A tyrosine on one strand of elongation factor P, a bacterial translation factor, lay against several side chains of the nanobody in this exercise. Every structure and outcome here came from computer prediction, and none from the bench.

The target sequence was: MSVITPNQFKRGAKIELDGEPYAVVEYLHIKCGRGGANVRTKVKSLRTGAVIERTFKSDEKIKQPDFEEKEMQYMYSDGEKFYFMDTQSYEQIEIGTDGVGDNYLFMPENIMVSVQIFNGQPIGIDLPNFVELEVTETDPGLKGDTVSGGSKPATVSTGGTVNVPLFINIGDVLKIDTREQIYMERVRTAR

The starting nanobody was: QVQLQESGGGLVQPGGSLRLSCAASGFTISSSNMGWFRQAPGKEREFVAASFGKAGHTNYADSVKGRFTISTDNAKNTVYLQMNSLNSGDTAVYYCAAIPSDSGASGGRIFEPYWGQGTQVTVSS

In silico complex, binder last:
């Protein structure tokens, strides 16, 4: 069994609240006037991504979760579950749509991901910060009819949608930020 | 009880071809996840190819795409690796791996593989 106190918090520290795993995103030590000290904390659920605020006493004992992260390769999906493989051990895991969330919109086959395991169970994944994806659907860019800096939606091969400059065409390969789910740059032109 | 027996390795010239076989016993490969890995001297074992049983899905390492083909013969309970356009970088011991169908767990489970003993492939002039 492992515990932590808010005195020991740093960004990314893992804590367990009400049987669920969280990561510390922000913390602020607050002196109370009569010798008490509190830590106002924002924590992000590792299961749902929800951010909540909780204030702890600075010496409160808080359970740390049995939490692991494991690098695995995404192999395929059958429409309900996603399958990941350790490329050295061939160990495989499956994670349902709840655990993958909307990451599937930007998750190409063979991408390496960080699989998040809580109490021996896979609960989610983190994508690499950037992925490269081909545009499969977008409107033609109309020259001369846009307000300066116009943009348009584009659908990529994994099904996600990002706003792109008007010069982007079907078949272009884009670098996409997976955290913000936004277009960064064109890395390869179609044809 | 589960056993995997690789065969078909040997010495081959650059540009040549070789077909590896992995005969399985103790389980049926038709709905199992089968794979090939390789390990060169002094290097870590690396993924080569996989065949995901009931899904009918296959996957390949980038270094072998277009040159290697994984296939199965369910009547012989055997998985194959056809290796074409071989080069010196393909020299390694090749291992068959399996996750038999239905290990009893569903959803969110970790499945550990069985391994064969390996067969040596050497590409040299």
């Amino acid at each position: 069994m492992s515990v932590i106190t808010p005195n020991q918090f740093k960004r990314g520290a893992k804590i367990e609240l009400d049987g669920e795993p969280y990561a510390v995103v922000e913390y602020l030590h607050i002196k109370c006037g009569r010798g008490g000290a509190n830590v106002r904390t924002k924590v992000k659920s590792l299961r749902t991504g929800a951010v909540i605020e909780r204030t702890f006493k600075s010496d409160e004992k808080i359970k740390q979760p049995d939490f692991e992260e494991k690098e695995m390769q995404y192999m395929y999906s059958d429409g309900e579950k996603f399958y990941f493989m350790d490329t050295q051990s061939y160990e495989q895991i499956e994670i349902g749509t709840d655990g993958v969330g909307d990451n599937y919109l930007f998750m190409p086959e063979n991408i390496m991901v960080s699989v998040q395991i809580f109490n021996g169970q896979p609960i989610g994944i983190d994508l690499p910060n950037f992925v490269e994806l081909e545009v499969t659907e977008t409107d033609p860019g109309l020259k001369g009819d846009t307000v300066s800096g116009g943009s348009k939606p584009a659908t990529v091969s994994t099904g996600g949608t990002v706003n792109v400059p008007l010069f982007i065409n079907i078949g272009d390969v884009l670098k996409i930020d997976t955290r913000e789910q936004i277009y960064m740059e064109r890395v390869r032109t179609a044809r | 009880q589960v056993q995997l027996q690789e065969s078909g390795g040997g010495l081959v010239q650059p540009g040549g071809s070789l077909r590896l076989s992995c005969a399985a016993s103790g389980f049926t490969i038709s709905s199992s996840n089968m794979g090939w890995f390789r390990q060169a001297p002094g290097k870590e074992r690396e993924f080569v190819a996989a065949s995901f049983g009931k899904a009918g899905h296959t996957n390949y390492a980038d270094s072998v795409k277009g040159r290697f083909t994984i296939s199965t013969d369910n009547a012989k309970n055997t998985v194959y690796l056809q290796m074409n356009s071989l080069n010196s970088g393909d020299t390694a011991v090749y291992y068959c791996a399996a996750i038999p169908s239905d290990s009893g767990a569903s959803g969110g489970r970790i499945f550990e593989p069985y391994w064969g003993q390996g067969t040596q492939v050497t590409v040299s002039s």

Numbering runs sequentially along each chain and follows no antibody scheme. The tyrosine was the target's Y90, which met the binder's framework and CDR3. The same target strand continued through E91, Q92, I93 and E94, with CDR3 alongside it, while CDR2 covered the target's M75, Y76, E109 and N110. Each mutant was built from and compared with the reference, the best design up to that point.

E112K was predicted to improve binding greatly. In CDR3, the binder's E112 had held its negative charge close to the target's E91. Lysine lay against that glutamate and formed a salt bridge with it, so the gain probably came from turning repulsion into attraction. Other contacts shifted too: the binder's R45 gained a backbone hydrogen bond to the target's Y90, while its M34 lost one and its N33 lost a hydrogen bond to the target's Q92. This mutant became the reference.

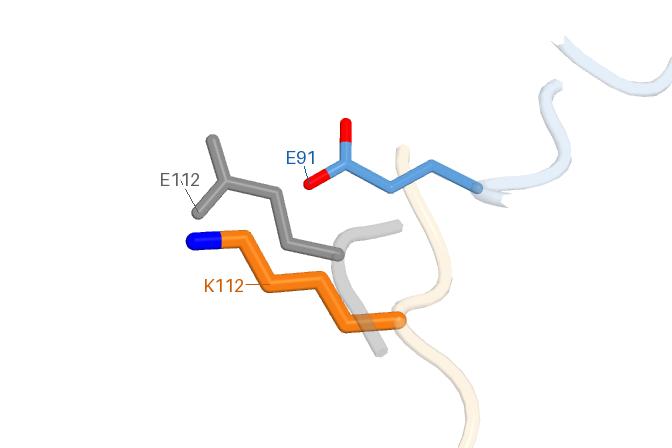
E112K beside the target's E91, with the old side chain in gray, the new one in orange and target residues in blue. Throughout, dashed lines are the polar contacts of just the one model drawn; the text counts only contacts that most of the models share.

Relative to the reference, F111R weakened the predicted association. The CDR3 phenylalanine had rested on the target's Q92, I93 and E94, with a backbone-to-backbone hydrogen bond to Q92. Arginine kept that bond and added a salt bridge to E94, but gave up the packing. In this setting, the new charge pair apparently did not cover the loss.

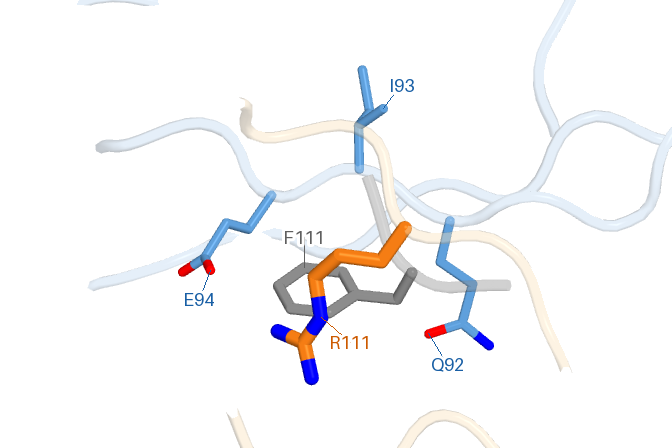
F111R with the target's Q92, I93 and E94.

K112R was expected to leave binding about the same. Arginine made the same packing contact and salt bridge with the target's E91 as lysine, suggesting that positive charge mattered more here than the shape carrying it. The reference kept lysine.

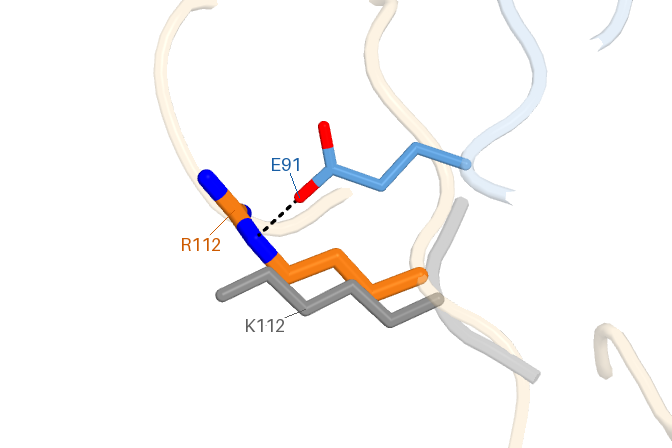
K112R next to the target's E91.

The binder bearing N33I+N59Q+P113R fell far below the reference in the prediction, and could not be placed reliably on the target. In the reference, N33 of CDR1 only grazed the target's Y76 and Q92, and P113 of CDR3 sat against its Y90. N59 of CDR2 hydrogen-bonded to the target's N110 and M75 backbone. A longer amide might have misaligned those bonds, and arginine might have fitted poorly against Y90, but no single mutation could be blamed.

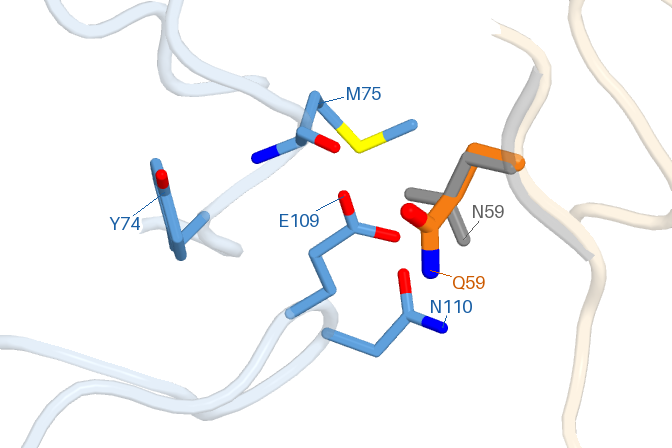
N59Q, with the mutant laid onto the earlier design's pose, near the target's Y74, M75, E109 and N110.

T58M weakened modelled binding. This CDR2 threonine had only brushed the target's E109, and methionine found no lasting contact. The neighbouring binder residue N59 lost its packing against E109, hinting at an indirect disturbance, though the contacts explained little more.

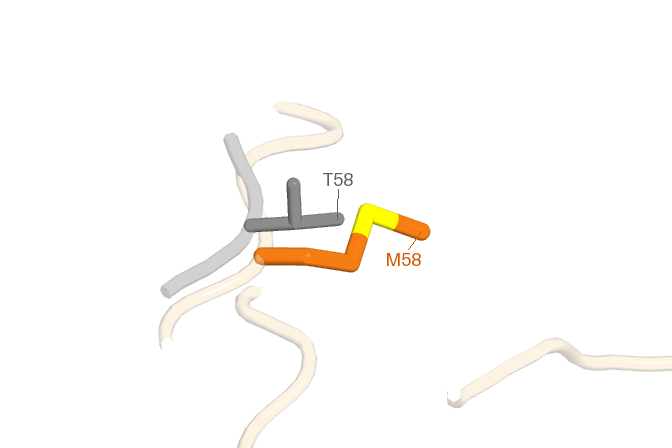
T58M, with no target residue close enough to be drawn.

Compared with the reference, H57F sharply weakened the computed association. The CDR2 histidine had lain against the target's Y76 and E109 and hydrogen-bonded to E109. Phenylalanine still touched Y76 and reached the target's D78, but lost E109. Its ring has no hydrogen-bond donor to offer a carboxylate, which probably contributed to the drop.

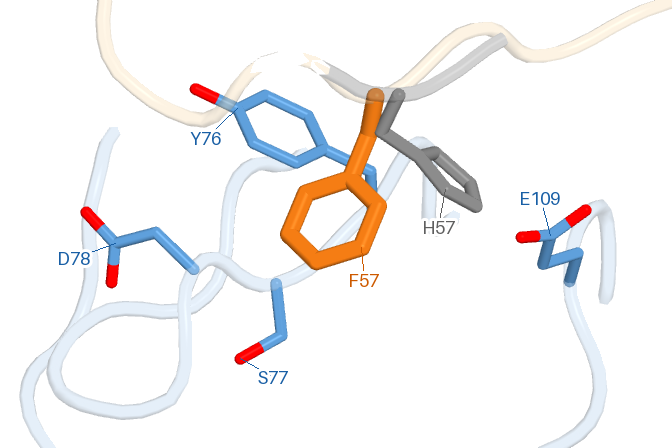
H57F among the target's Y76, S77, D78 and E109.

H57Y was predicted to make the nanobody a much poorer binder. Tyrosine can donate a hydrogen bond, yet it made none to the target's E109 and kept only a glancing contact with its Y76. Together, the two aromatic replacements suggested that the site needed histidine's compact ring, with a donor at the right distance.

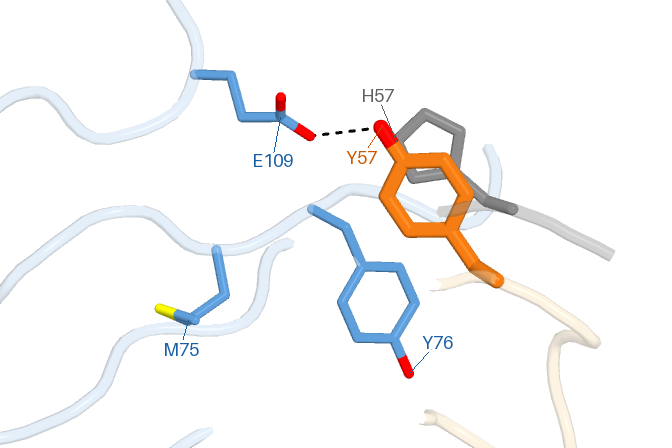
H57Y with the target's M75, Y76 and E109.

The mutant carrying F52V+F111P+P113E did far worse than the reference in the model, with no trustworthy bound arrangement. The binder's F52, in CDR2, had covered the target's M75 and Y76, and valine offers much less surface. Proline at 111 lacks the backbone NH used in strand pairing, which could have disrupted the link to the target's Q92. Glutamate at 113 replaced a contact with the target's Y90 and returned negative charge to the vicinity of its E91. Any of these could have been responsible.

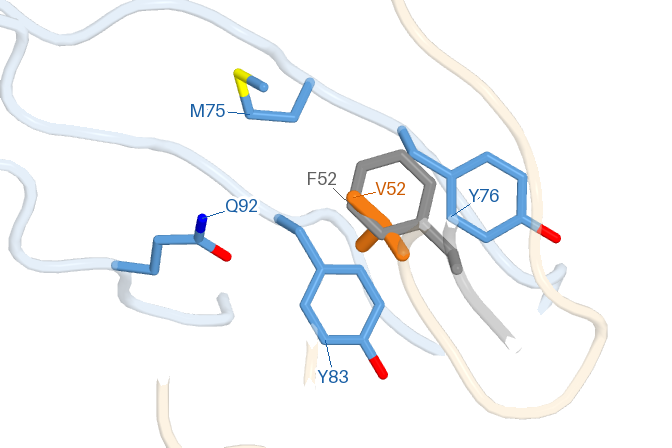
F52V near the target's M75, Y76, Y83 and Q92.

N33L reduced predicted binding. The binder's asparagine had been at the fringe of the target's Y76 and Q92, and leucine only skimmed Q92. So little contact could not explain the result well, although a hydrophobic group may have been ill-suited to this partly polar spot.

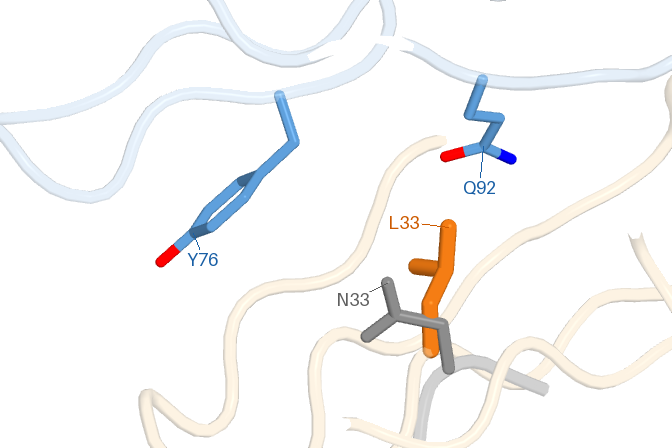
N33L beside the target's Y76 and Q92.

Relative to the reference, I99Y strengthened the modelled association. The CDR3 isoleucine had leaned on the target's Q92. Tyrosine preserved that contact and added a hydrogen bond to the backbone of the target's Y90, while the binder's N33 regained its bond to Q92. A broad ring with a polar tip plausibly suited both the glutamine and the nearby backbone. This mutant became the reference.

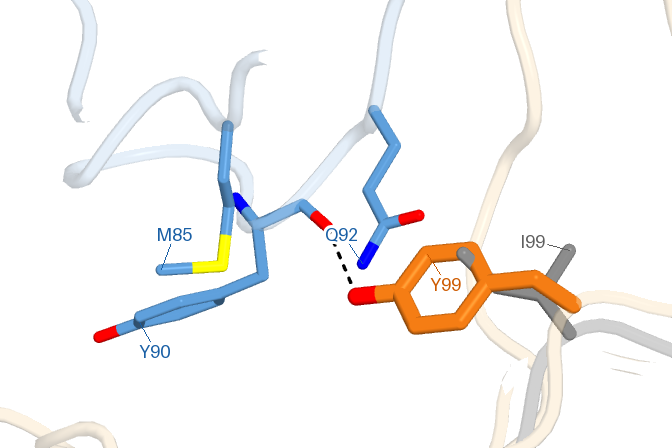
I99Y with the target's M85, Y90 and Q92.

G35N+F52M+F111R was predicted to yield a better binder. In CDR1, glycine 35 had made no steady contact, whereas asparagine hydrogen-bonded to the target's Y76. Flexible M52 gave up the target's M75 but stretched across its Y76, S77, D78 and Y83. R111 retained the backbone bond to the target's Q92, formed a salt bridge with its E94, and both packed against and hydrogen-bonded to its Y83. The binder's N33 and A50 also settled against Y76.

F111R alone had been unfavourable in an earlier background, where it made no contact with Y83. Its new surroundings may have suited it better, or the other mutations may have carried it. All three passed into the new reference together.

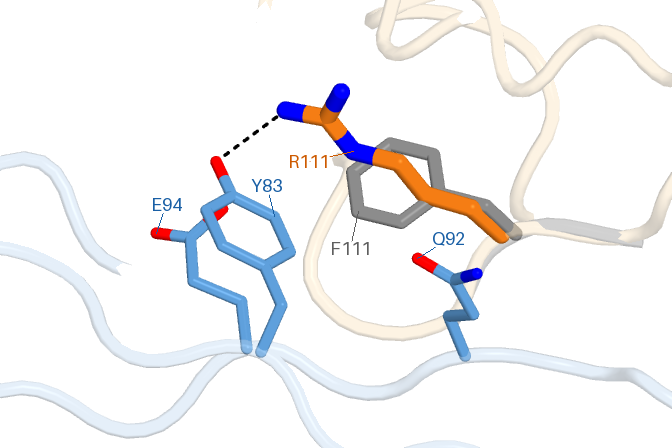
F111R in the triple mutant, with the target's Y83, Q92 and E94.

The binder bearing R111D performed like the reference in the prediction. Aspartate lost the contacts with the target's Y83 and put a like charge near its E94, yet kept the backbone bond to its Q92. Tolerance of this charge reversal suggested that, in this background, the backbone at 111 mattered more than the side chain. Arginine stayed.

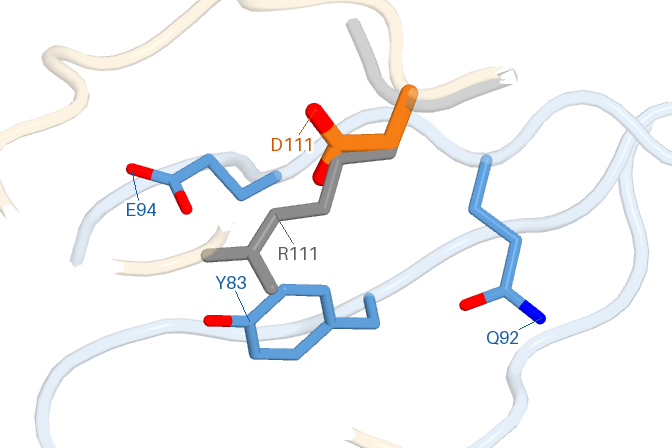
R111D facing the target's Y83, Q92 and E94.

Y99R lowered predicted binding. Arginine kept the hydrogen bond to the target's Y90 backbone and the packing against its Q92, even adding a bond to Q92. Elsewhere, however, the binder's N35, R109 and R111 lost hydrogen bonds to the target's Y76, E94 and Y83, respectively. The aromatic ring may have been supporting the surrounding interface in a way that a flexible, charged chain could not.

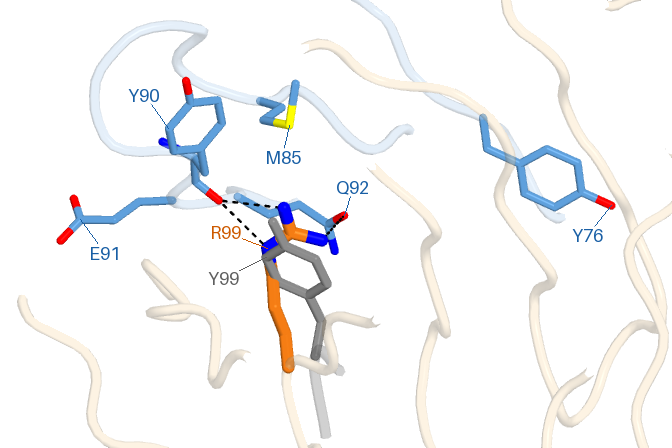
Y99R among the target's Y76, M85, Y90, E91 and Q92.

Against the reference, N33D+R109S+R111F left the computed association essentially unaltered. The binder's D33 lay against the target's Y76 as asparagine had, and S109 in CDR3 preserved the backbone pairing with the target's E94. F111 kept the backbone bond to the target's Q92, trading arginine's Y83 contacts and salt bridge for packing against Q92 and E94. The surviving backbone bonds may explain the tolerance, though opposing effects could have cancelled. The reference was retained.

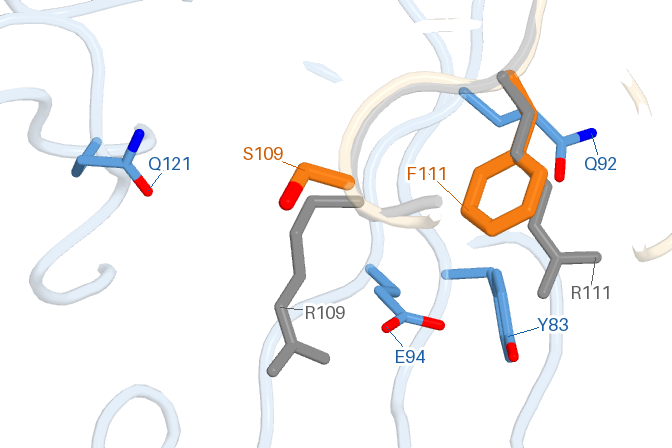
R111F and R109S with the target's Y83, Q92, E94 and Q121.

G108R was expected to leave the nanobody about as good a binder as before. This CDR3 glycine had scarcely reached the target's E94, and arginine only grazed E94, Q121 and P122 without forming a salt bridge. The binder's R111 lost its hydrogen bond to the target's Y83, at no evident cost. The mutation was not kept.

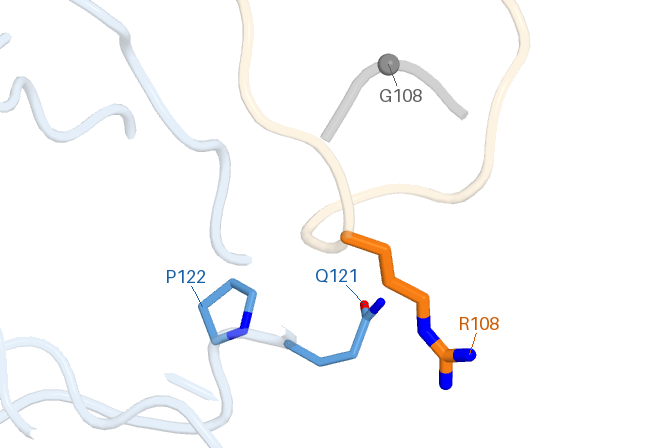
G108R, with the old binder laid onto the new pose, near the target's Q121 and P122.

The mutant carrying Y99S underperformed the reference in the model. Serine still touched the target's Q92 but lost the bond to its Y90 backbone, and the binder's H57 lost its bond to the target's E109. A hydroxyl on so short a side chain apparently could not replace the ring's bulk and reach.

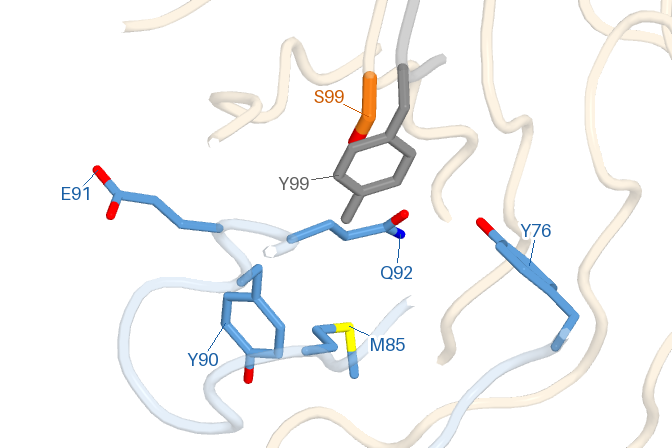
Y99S with the target's Y76, M85, Y90, E91 and Q92.

S106H had no clear effect on predicted binding. The CDR3 serine had no persistent partner, and histidine merely brushed the target's Q121, as might be expected of a position outside the working interface. Serine was retained.

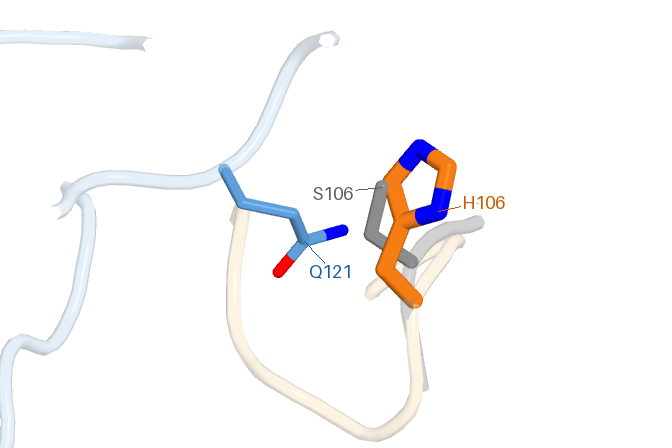
S106H near the target's Q121.

Relative to the reference, Y99F+S106G+R109P did not appreciably alter the modelled association. The binder's F99 stayed against the target's Q92 but lost the bond to its Y90 backbone, while G106 remained out of steady contact. P109 exchanged the backbone pairing with the target's E94 for packing against its P122. The result hinted that the ring at 99 mattered more than its hydroxyl, although the accompanying mutations could have masked a loss. The reference stood.

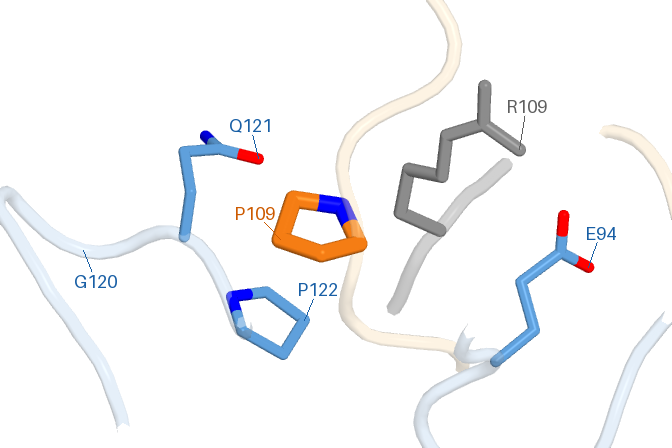
R109P with the target's E94, G120, Q121 and P122.

The best design overall therefore carried G35N+F52M+I99Y+F111R+E112K. It was predicted to bind far better than the starting nanobody, with a confidently modelled interface.

Its sequence was: QVQLQESGGGLVQPGGSLRLSCAASGFTISSSNMNWFRQAPGKEREFVAASMGKAGHTNYADSVKGRFTISTDNAKNTVYLQMNSLNSGDTAVYYCAAYPSDSGASGGRIRKPYWGQGTQVTVSS

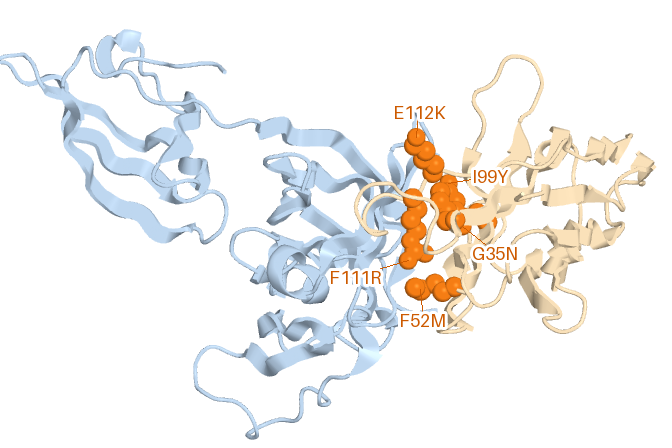
The final complex, with the target in pale blue, the binder in pale orange and the side chains that differ from the start as orange spheres.

For this target, the predictions favoured a positive side chain, lysine or arginine, at binder position 112 opposite the target's E91, and an aromatic ring at 99 against its Q92. They favoured histidine at 57 for the target's E109, with N59 left in place to bond to its N110 and M75 backbone. The binder's F37, R45, P113 and W115 surrounded the target's Y90, while N35 and M52, supported only as part of a combination, engaged its Y76. Position 111 supplied a backbone bond to the target's Q92, with side-chain preferences that depended on context, and larger residues at 106 and 108 brought no gain.

The predictions argued against glutamate at binder position 112, phenylalanine or tyrosine at 57, serine or arginine at 99, leucine at 33 and methionine at 58. Proline at 111 and charged replacements for P113 also warranted caution, though they were seen only in combinations.